A leucine flanked by an arginine and an aspartate lay at the center of the binding site on the DUF2993 domain-containing protein from Deinococcus metalli. Both interface helices of an 83-residue minibinder met over this side chain.

Target sequence: MGDGDLAMENGDLKVVSGEANARQKLRLLVNTPVGGLFSAEEYGVRWRPLALLFGEDLTLLGRLFRLDLARVISAPVRIEELNLPSGTIKSVLKPQIDVVERVEEVVVRHLNPDRSEAIVEIAVIWANGLPWRGQVNVFLSDKPERPVAPSRTPPGPY

Starting binder sequence: SIEKAKQYLKIAVEIVLDIIENPENYSKEYFKEQVRIALEVILSLRSYFKKKYGDPKIQEALQKIIDMLKEILKEIEKEEEEQ

Co-folded model of the target and the binder:
Amino acid sequence: MGDGDLAMENGDLKVVSGEANARQKLRLLVNTPVGGLFSAEEYGVRWRPLALLFGEDLTLLGRLFRLDLARVISAPVRIEELNLPSGTIKSVLKPQIDVVERVEEVVVRHLNPDRSEAIVEIAVIWANGLPWRGQVNVFLSDKPERPVAPSRTPPGPY
Amino acid sequence: SIEKAKQYLKIAVEIVLDIIENPENYSKEYFKEQVRIALEVILSLRSYFKKKYGDPKIQEALQKIIDMLKEILKEIEKEEEEQ
């Protein structure tokens, strides 16, 4: 609602706001295909081609999604950064998402007939040790030149 | 087509190989779980491709990956029993 309505109990609002932020980052990650971000081409998941081939077996697809997401969470990626003191560009290793400690489960609950959208149930342990389980709408496509529109704005919450 | 299917199979295999080639990215318990799931996945892929295509080179390649994953699990489980 209005901006002032978010001033609830600091502890409760802080906890809800922190998890909401973590959920949003996770939503962004699983909705970003590899190569979809100009400045971070290794960022993202490879879920789209997996769904195109293995969408007939949602159990297998879920296991593949889990392996890929766990890889993405666990492996840092190289990002080019401007080194302000020296003015040089250098390659650094950064995690793709810093709010998730581990993936516990990924279940594909629904895949629409043209395999352009899935409902995926994800269970994780956040970086603060708290568990979470919920459903995420994942938009898939077999046309990588128009993934999540080349935009610096993440998709809104669904 | 078999060529498109091979292309997507390569992506799945690359995900599995990346996990087992970088065990240091995971805790020991989490790595064991990732290898166990990877084995289930590769077994399913072997069955799928045998049924649909029957290409002996694909079957041989997937069997080699299965053997590697089983050996990794065996080594992890042996180390756990010694603790």
């Amino acid at each position: 609602m209005g901006d002032g309505d978010l001033a609830m109990e600091n502890g409760d609002l802080k906890v809800v706001s922190g998890e909401a932020n973590a959920r949003q980052k996770l939503r962004l990650l699983v909705n970003t295909p590899v190569g979809g971000l100009f400045s971070a081409e290794e960022y993202g998941v490879r879920w789209r081609p997996l769904a195109l081939l293995f969408g007939e077996d949602l159990t297998l697809l879920g296991r593949l999604f889990r392996l890929d997401l766990a890889r993405v969470i666990s492996a840092p990626v190289r990002i080019e950064e401007l080194n302000l003191p020296s003015g040089t560009i250098k390659s650094v290793l950064k995690p793709q998402i810093d709010v998730v400690e581990r993936v516990e489960e990924v279940v594909v609950r629904h895949l629409n007939p043209d395999r352009s959208e899935a409902i995926v149930e994800i269970a994780v342990i956040w970086a603060n040790g708290l568990p979470w389980r919920g459903q995420v709408n994942v938009f898939l496509s077999d046309k990588p030149e128009r993934p999540v529109a080349p935009s610096r704005t993440p998709p809104g919450p669904y | 087509s078999i060529e498109k299917a091979k292309q997507y199979l390569k992506i799945a295999v690359e995900i599995v190989l990346d996990i087992i080639e970088n065990p240091e990215n995971y805790s020991k318990e989490y790595f064991k779980e990732q290898v166990r799931i990877a084995l289930e996945v590769i077994l399913s892929l072997r069955s799928y491709f045998k049924k649909k295509y029957g290409d002996p080179k694909i079957q041989e390649a997937l069997q080699k990956i299965i053997d590697m994953l089983k050996e990794i699990l065996k080594e992890i489980e042996k180390e756990e029993e010694e603790q």

That leucine, target L67, was surrounded by I15 and I19 from the binder's first helix and I37, A38 and V41 from its second. The target's nonpolar surface continued through L64, L60, F54, L53, L52 and P49, and arginines R46, R63, R66, R71 and R102 bordered the site.

None of these binders was made or assayed, so every structure and binding effect is a prediction. Each variant was compared with the parent sequence, meaning the best design up to that point.

## Variant 1: Y8E

In the binder's first helix, Y8 rested against target P49, L52 and L53. Mutating it to glutamate decreased predicted affinity sharply. E8 retained only L53, and although binder A12 gained a contact with target F54, the salt bridges from binder E14 to target R46 and binder E33 to target R102 disappeared. A charged carboxylate was probably a poor substitute for an aromatic ring on this nonpolar patch.

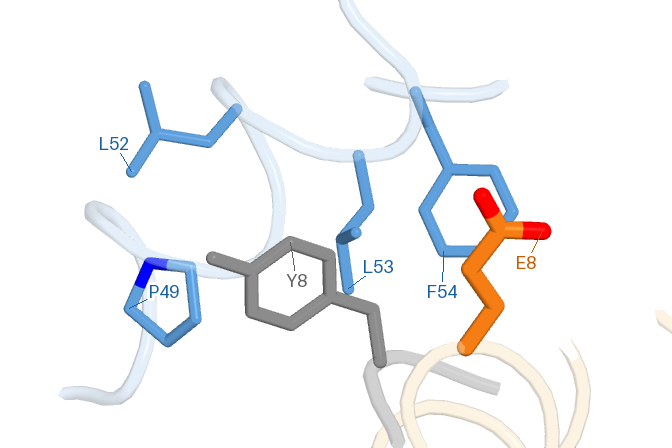
Y8E beside target P49, L52, L53 and F54, with the old side chain in gray, the new one in orange and target residues in blue. Only one of the repeated predictions is pictured each time, with dashes for its possible hydrogen bonds; the text goes by what most predictions agree on, which may be fewer bonds.

## Variant 2: N25Y and A38P

Two binder residues changed together: N25, which touched target S74 from the loop, became tyrosine, and A38, which touched target L67, became proline. Predicted affinity decreased greatly, and the binder could not be placed reliably. Proline lacks the backbone NH that a helix uses for hydrogen bonding, which made A38P a plausible cause, though neither mutation was examined alone.

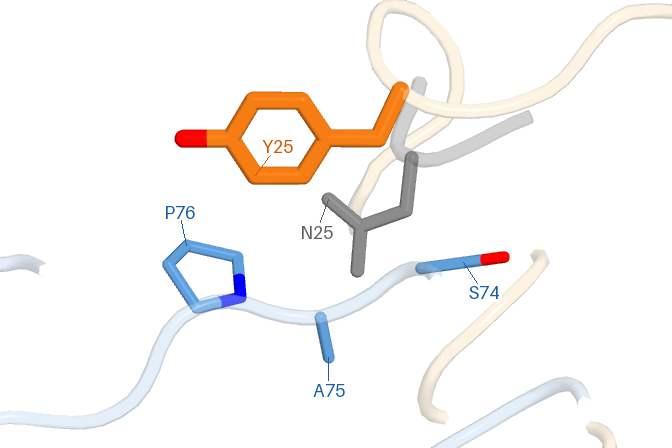
N25Y near target S74, A75 and P76, with the variant laid onto the parent's pose.

## Variant 3: Y8L and Y30D

Y8L replaced the ring lying on target P49, L52 and L53. Y30D replaced a second-helix tyrosine that leaned on target R102 and hydrogen-bonded to the backbone of V103. The result was a large decrease in predicted affinity, with no dependable binding arrangement. Both new side chains were smaller and may have fallen short of the old partners, but their effects could not be separated.

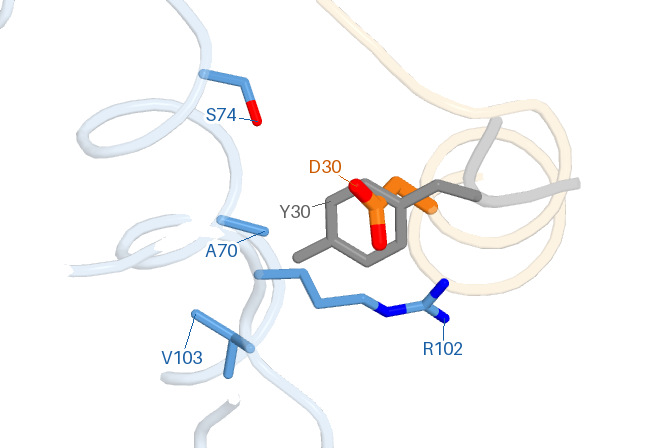
Y30D near target A70, S74, R102 and V103, with the variant superimposed on the parent's pose.

## Variant 4: Y8N

Asparagine took the place of binder Y8 over target P49, L52 and L53. Predicted affinity decreased steeply. N8 still reached P49 and L53 but lost L52, and binder E33 lost its salt bridge to target R102. Because asparagine is neutral, charge alone could not account for the results at this position. Loss of the broad ring surface was the likelier common cause.

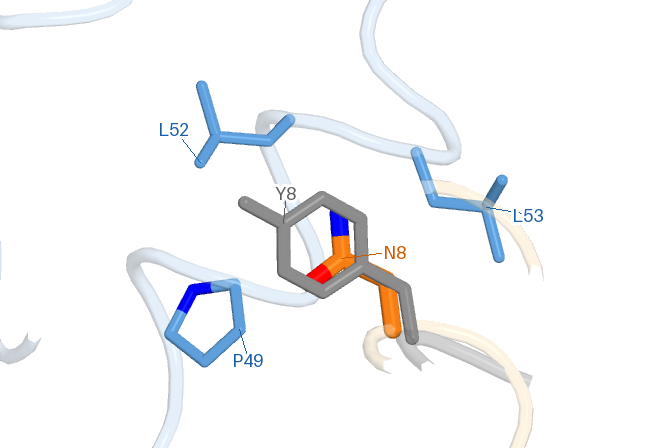
Y8N with target P49, L52 and L53.

## Variant 5: V16I and L45D

V16I enlarged a binder residue that only grazed target L67, while L45D put aspartate where leucine had met target F54. Together they greatly decreased predicted affinity and left the binder's position uncertain. Burying a charge against phenylalanine carries a high desolvation cost, so L45D was the stronger suspect, although V16I may have contributed.

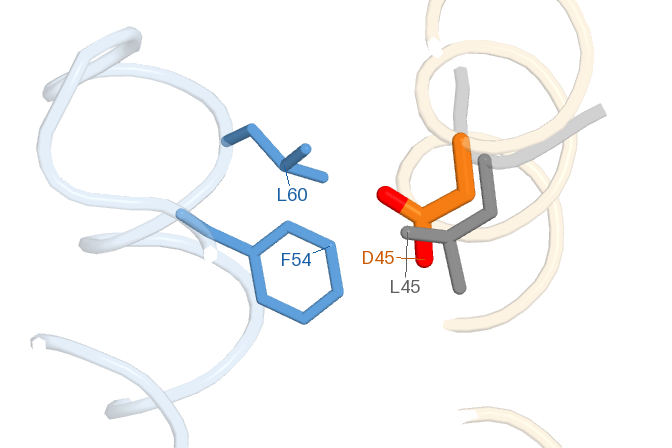
L45D near target F54 and L60, with the variant laid onto the parent's pose.

## Variant 6: N25Q and K52N

N25Q lengthened the binder's loop residue next to target S74, and K52N shortened a second-helix residue in marginal contact with target E56. Predicted affinity decreased. Q25 reached target A75 as well as S74, whereas N52 made no consistent contact. Removing a positive charge near E56 may have mattered, but the contacts did not settle the cause.

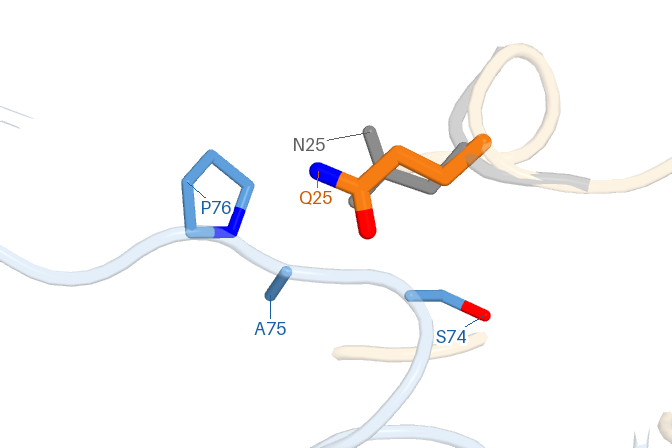
N25Q with target S74, A75 and P76.

## Variant 7: Y26I

Binder Y26, another loop residue lying against target S74, was mutated to isoleucine. A large decrease in predicted affinity followed. I26 only brushed S74, binder N25 lost its own contact there, and binder E33 no longer paired with target R102. A new contact between binder I19 and target A70 did not compensate. The tyrosine may have helped seat the whole loop.

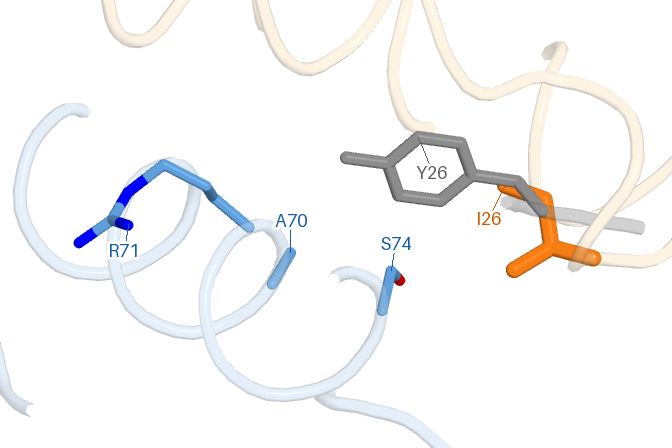
Y26I with target A70, R71 and S74.

## Variant 8: Y30M

Methionine replaced binder Y30, the partner of target R102 and the V103 backbone. This single mutation decreased predicted affinity sharply, and no reliable complex emerged. Methionine offers nonpolar bulk but has neither a flat ring to lay against arginine nor a hydroxyl to donate a hydrogen bond. One or both features were probably needed here.

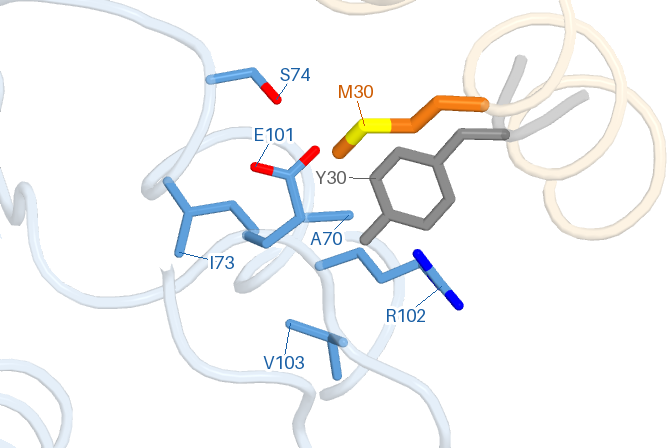
Y30M with target A70, I73, S74, E101, R102 and V103.

## Variant 9: Y26P

The binder's loop tyrosine at target S74 was next exchanged for proline. Predicted affinity decreased by a wide margin. P26 touched target R102 instead, binder N25 left S74, and binder E33 lost its salt bridges to target R66 and R102, while binder Q34 gained a hydrogen bond to R66. Both replacements of Y26 had thus loosened the loop's contact with S74, supporting a positioning role for the tyrosine.

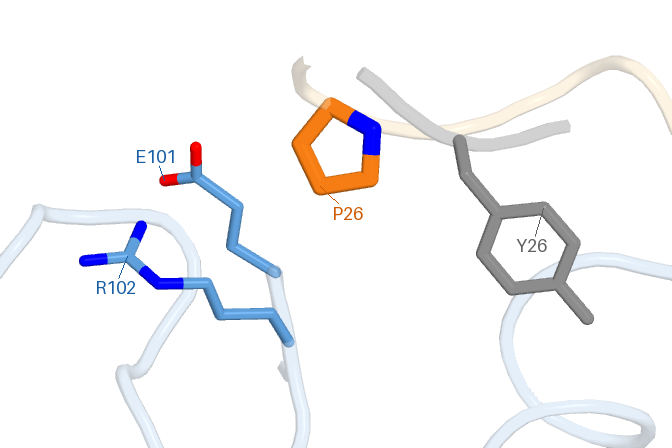
Y26P near target E101 and R102, with the parent binder laid onto the variant's pose.

## Variant 10: D18E

Binder D18 lay against target R71, and glutamate extended it by one methylene group without altering its charge. Predicted affinity was essentially unchanged. E18 kept the contact and formed a salt bridge with R71, but binder E14 lost its bridge to target R46. The changes may have canceled, or such ion pairs may have been worth little in competition with water. The mutation was not retained.

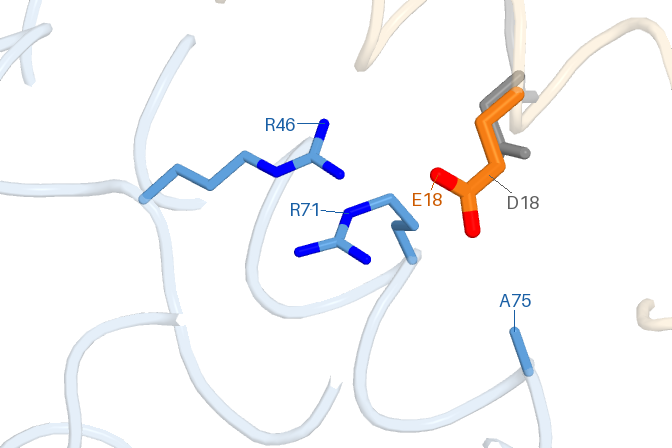
D18E with target R46, R71 and A75.

## Variant 11: E33K and L45Y

E33K reversed the charge of a binder residue that formed salt bridges with target R66 and R102, and L45Y enlarged the leucine beside target F54. The pair produced a large decrease in predicted affinity, and the binding geometry became uncertain. Repulsion between lysine and the arginines, crowding by tyrosine, or both could have been responsible.

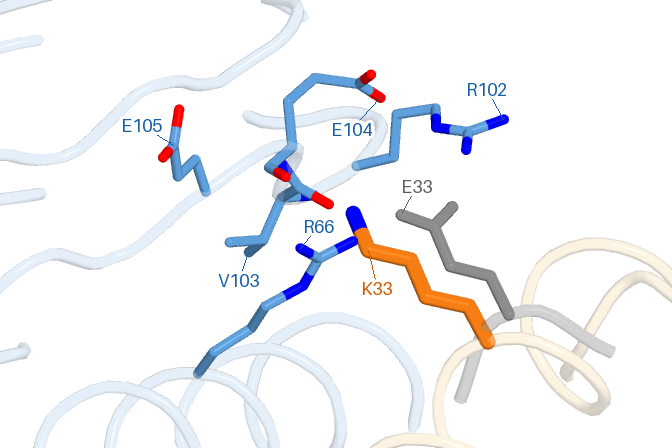
E33K near target R66, R102, V103, E104 and E105, with the variant superimposed on the parent's pose.

## Variant 12: I11S and Y30V

Serine replaced binder I11, which contacted target R46 and P49, and valine replaced binder Y30 at target R102 and V103. Predicted affinity decreased greatly, with no trustworthy placement of the binder. Given the result for Y30M, losing the tyrosine might have been enough, so the separate effect of serine remained unknown.

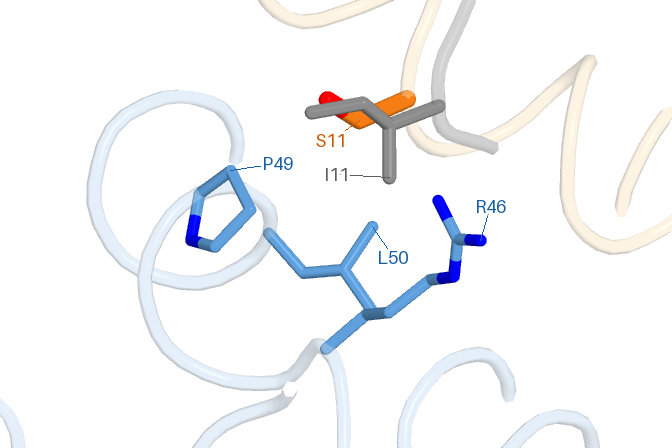
I11S with target R46, P49 and L50.

## Variant 13: I37L and F49L

Two residues in the binder's second helix became leucine: I37, which sat against target R63, R66 and L67, and F49, which covered target L53 and F54. This combination decreased predicted affinity. L37 lost R63, L49 had no lasting contact, and binder E33 lost its salt bridge to R66. In the first helix, Q7 gained target L53, while Y8 traded target P49 and L52 for F54 and a hydrogen bond to the L53 backbone. Side-chain shape apparently mattered even among nonpolar residues, though neither mutation was isolated.

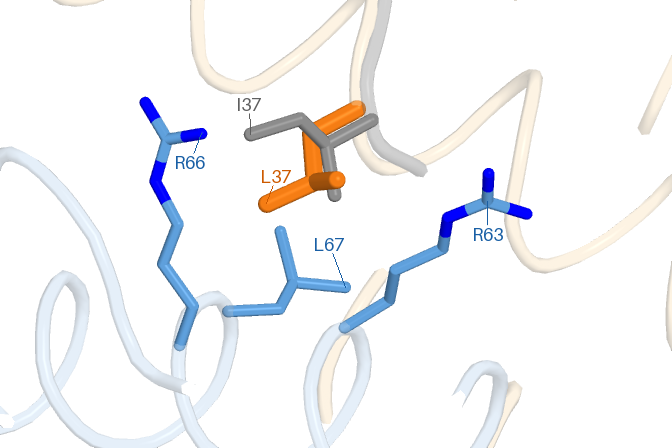
I37L with target R63, R66 and L67.

## Variant 14: L45I

Binder L45, in contact with target F54, was changed to its isomer isoleucine. Predicted affinity increased. I45 touched target L60 as well as F54, and binder Y48 gained a hydrogen bond to the backbone of target L53. Moving the branch nearer the backbone probably improved the fit without adding bulk or charge. The bridge from binder E33 to target R102 was lost here too, suggesting that its loss did not by itself explain the earlier decreases. This variant became the parent sequence.

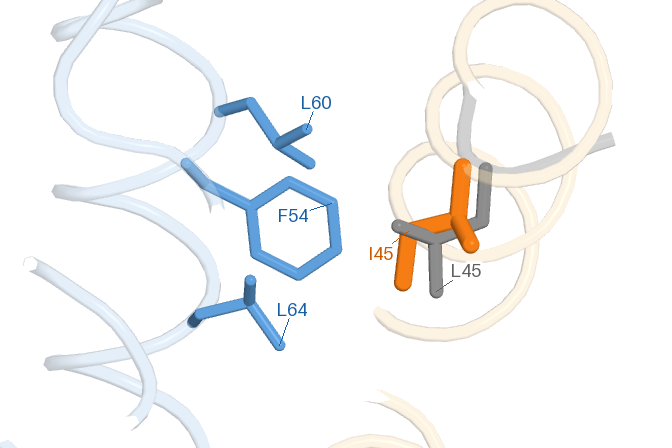
L45I with target F54, L60 and L64.

## Variant 15: Y8N

In the parent sequence now carrying I45, asparagine again replaced the tyrosine covering target P49, L52 and L53. The decrease in predicted affinity was large. The binder adopted a different pose, in which N8 had no persistent contact with the target. The gain at position 45 evidently could not substitute for the ring at position 8.

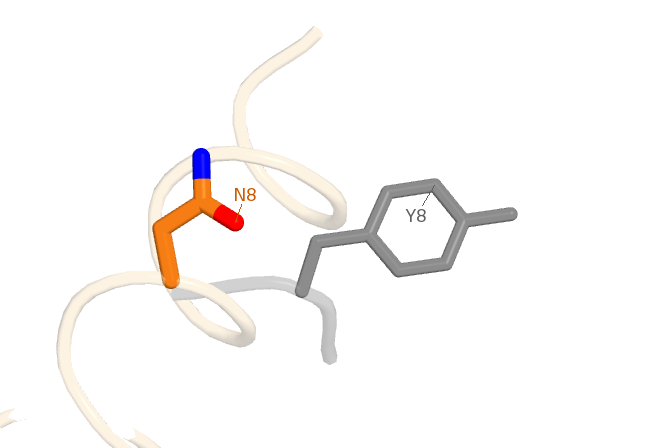
Y8N, with the parent binder laid onto the variant's pose and no target residues drawn.

## Variant 16: A5Y and I11V

A5Y enlarged a binder residue that just reached target L53, and I11V trimmed a methyl group from the residue against target R46 and P49. Together the mutations increased predicted affinity. Y5 still only skimmed L53, while V11 kept both old partners and added target L50. The smaller valine may have let the helix settle closer, but the gain could not be assigned to either mutation. Both joined L45I in the parent sequence.

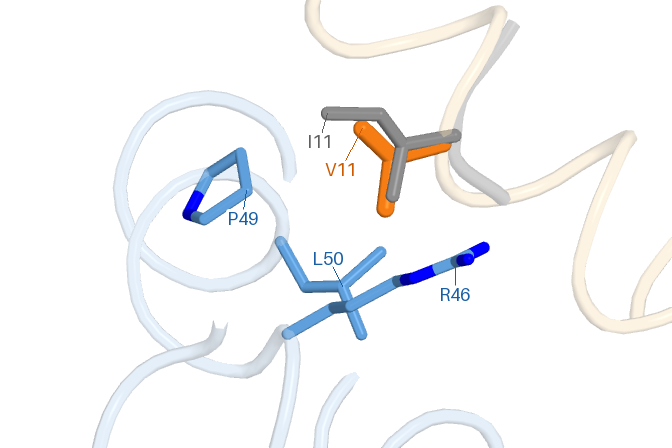
I11V with target R46, P49 and L50.

## Variant 17: E14D

Binder E14, which formed a salt bridge with target R46, was shortened to aspartate. Predicted affinity stayed about the same. D14 made only glancing contact with R46, and binder Y48 lost its hydrogen bond to target L53. As with D18E, the R46 salt bridge appeared dispensable. The parent sequence kept E14.

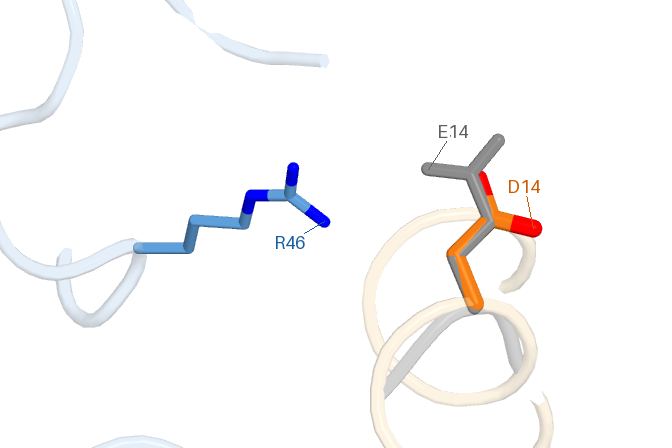
E14D with target R46.

## The resulting design

The best design overall was variant 16, which carried A5Y, I11V and L45I and had higher predicted affinity than the starting binder. Its interface was modelled with confidence.

Final binder sequence: SIEKYKQYLKVAVEIVLDIIENPENYSKEYFKEQVRIALEVILSIRSYFKKKYGDPKIQEALQKIIDMLKEILKEIEKEEEEQ

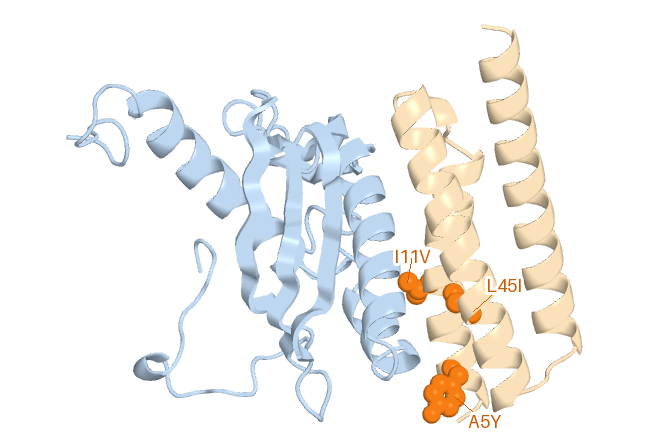
The final complex, with the target in pale blue, the binder in pale orange and the side chains changed by A5Y, I11V and L45I as orange spheres.

## What the predictions favored

The predictions favored a closely fitted nonpolar core. Binder I15, I19, I37 and V41 surrounded target L67, I45 spanned target F54 and L60, and F49 covered target L53 and F54. Isoleucine was preferred to leucine at position 45, and valine at position 11 was favored in combination with tyrosine at position 5. The roles of I15, I19 and V41 were inferred from contacts alone, since none was mutated.

Around that core, three binder tyrosines appeared to carry the interface: Y8 on target P49, L52 and L53, Y26 at target S74, and Y30 at target R102 and the V103 backbone. Every variant that replaced one of them showed a large decrease in predicted affinity. Acidic residues at binder positions 14, 18, 33 and 40 complemented the target's arginines, with aspartate and glutamate about equally acceptable at 14 and 18.

The clearest change to avoid was replacing any of those three tyrosines. On the weaker evidence of paired mutations, the predictions also disfavored proline within the second helix, a positive charge at position 33, a charged or bulky residue at position 45, and leucines in place of I37 and F49.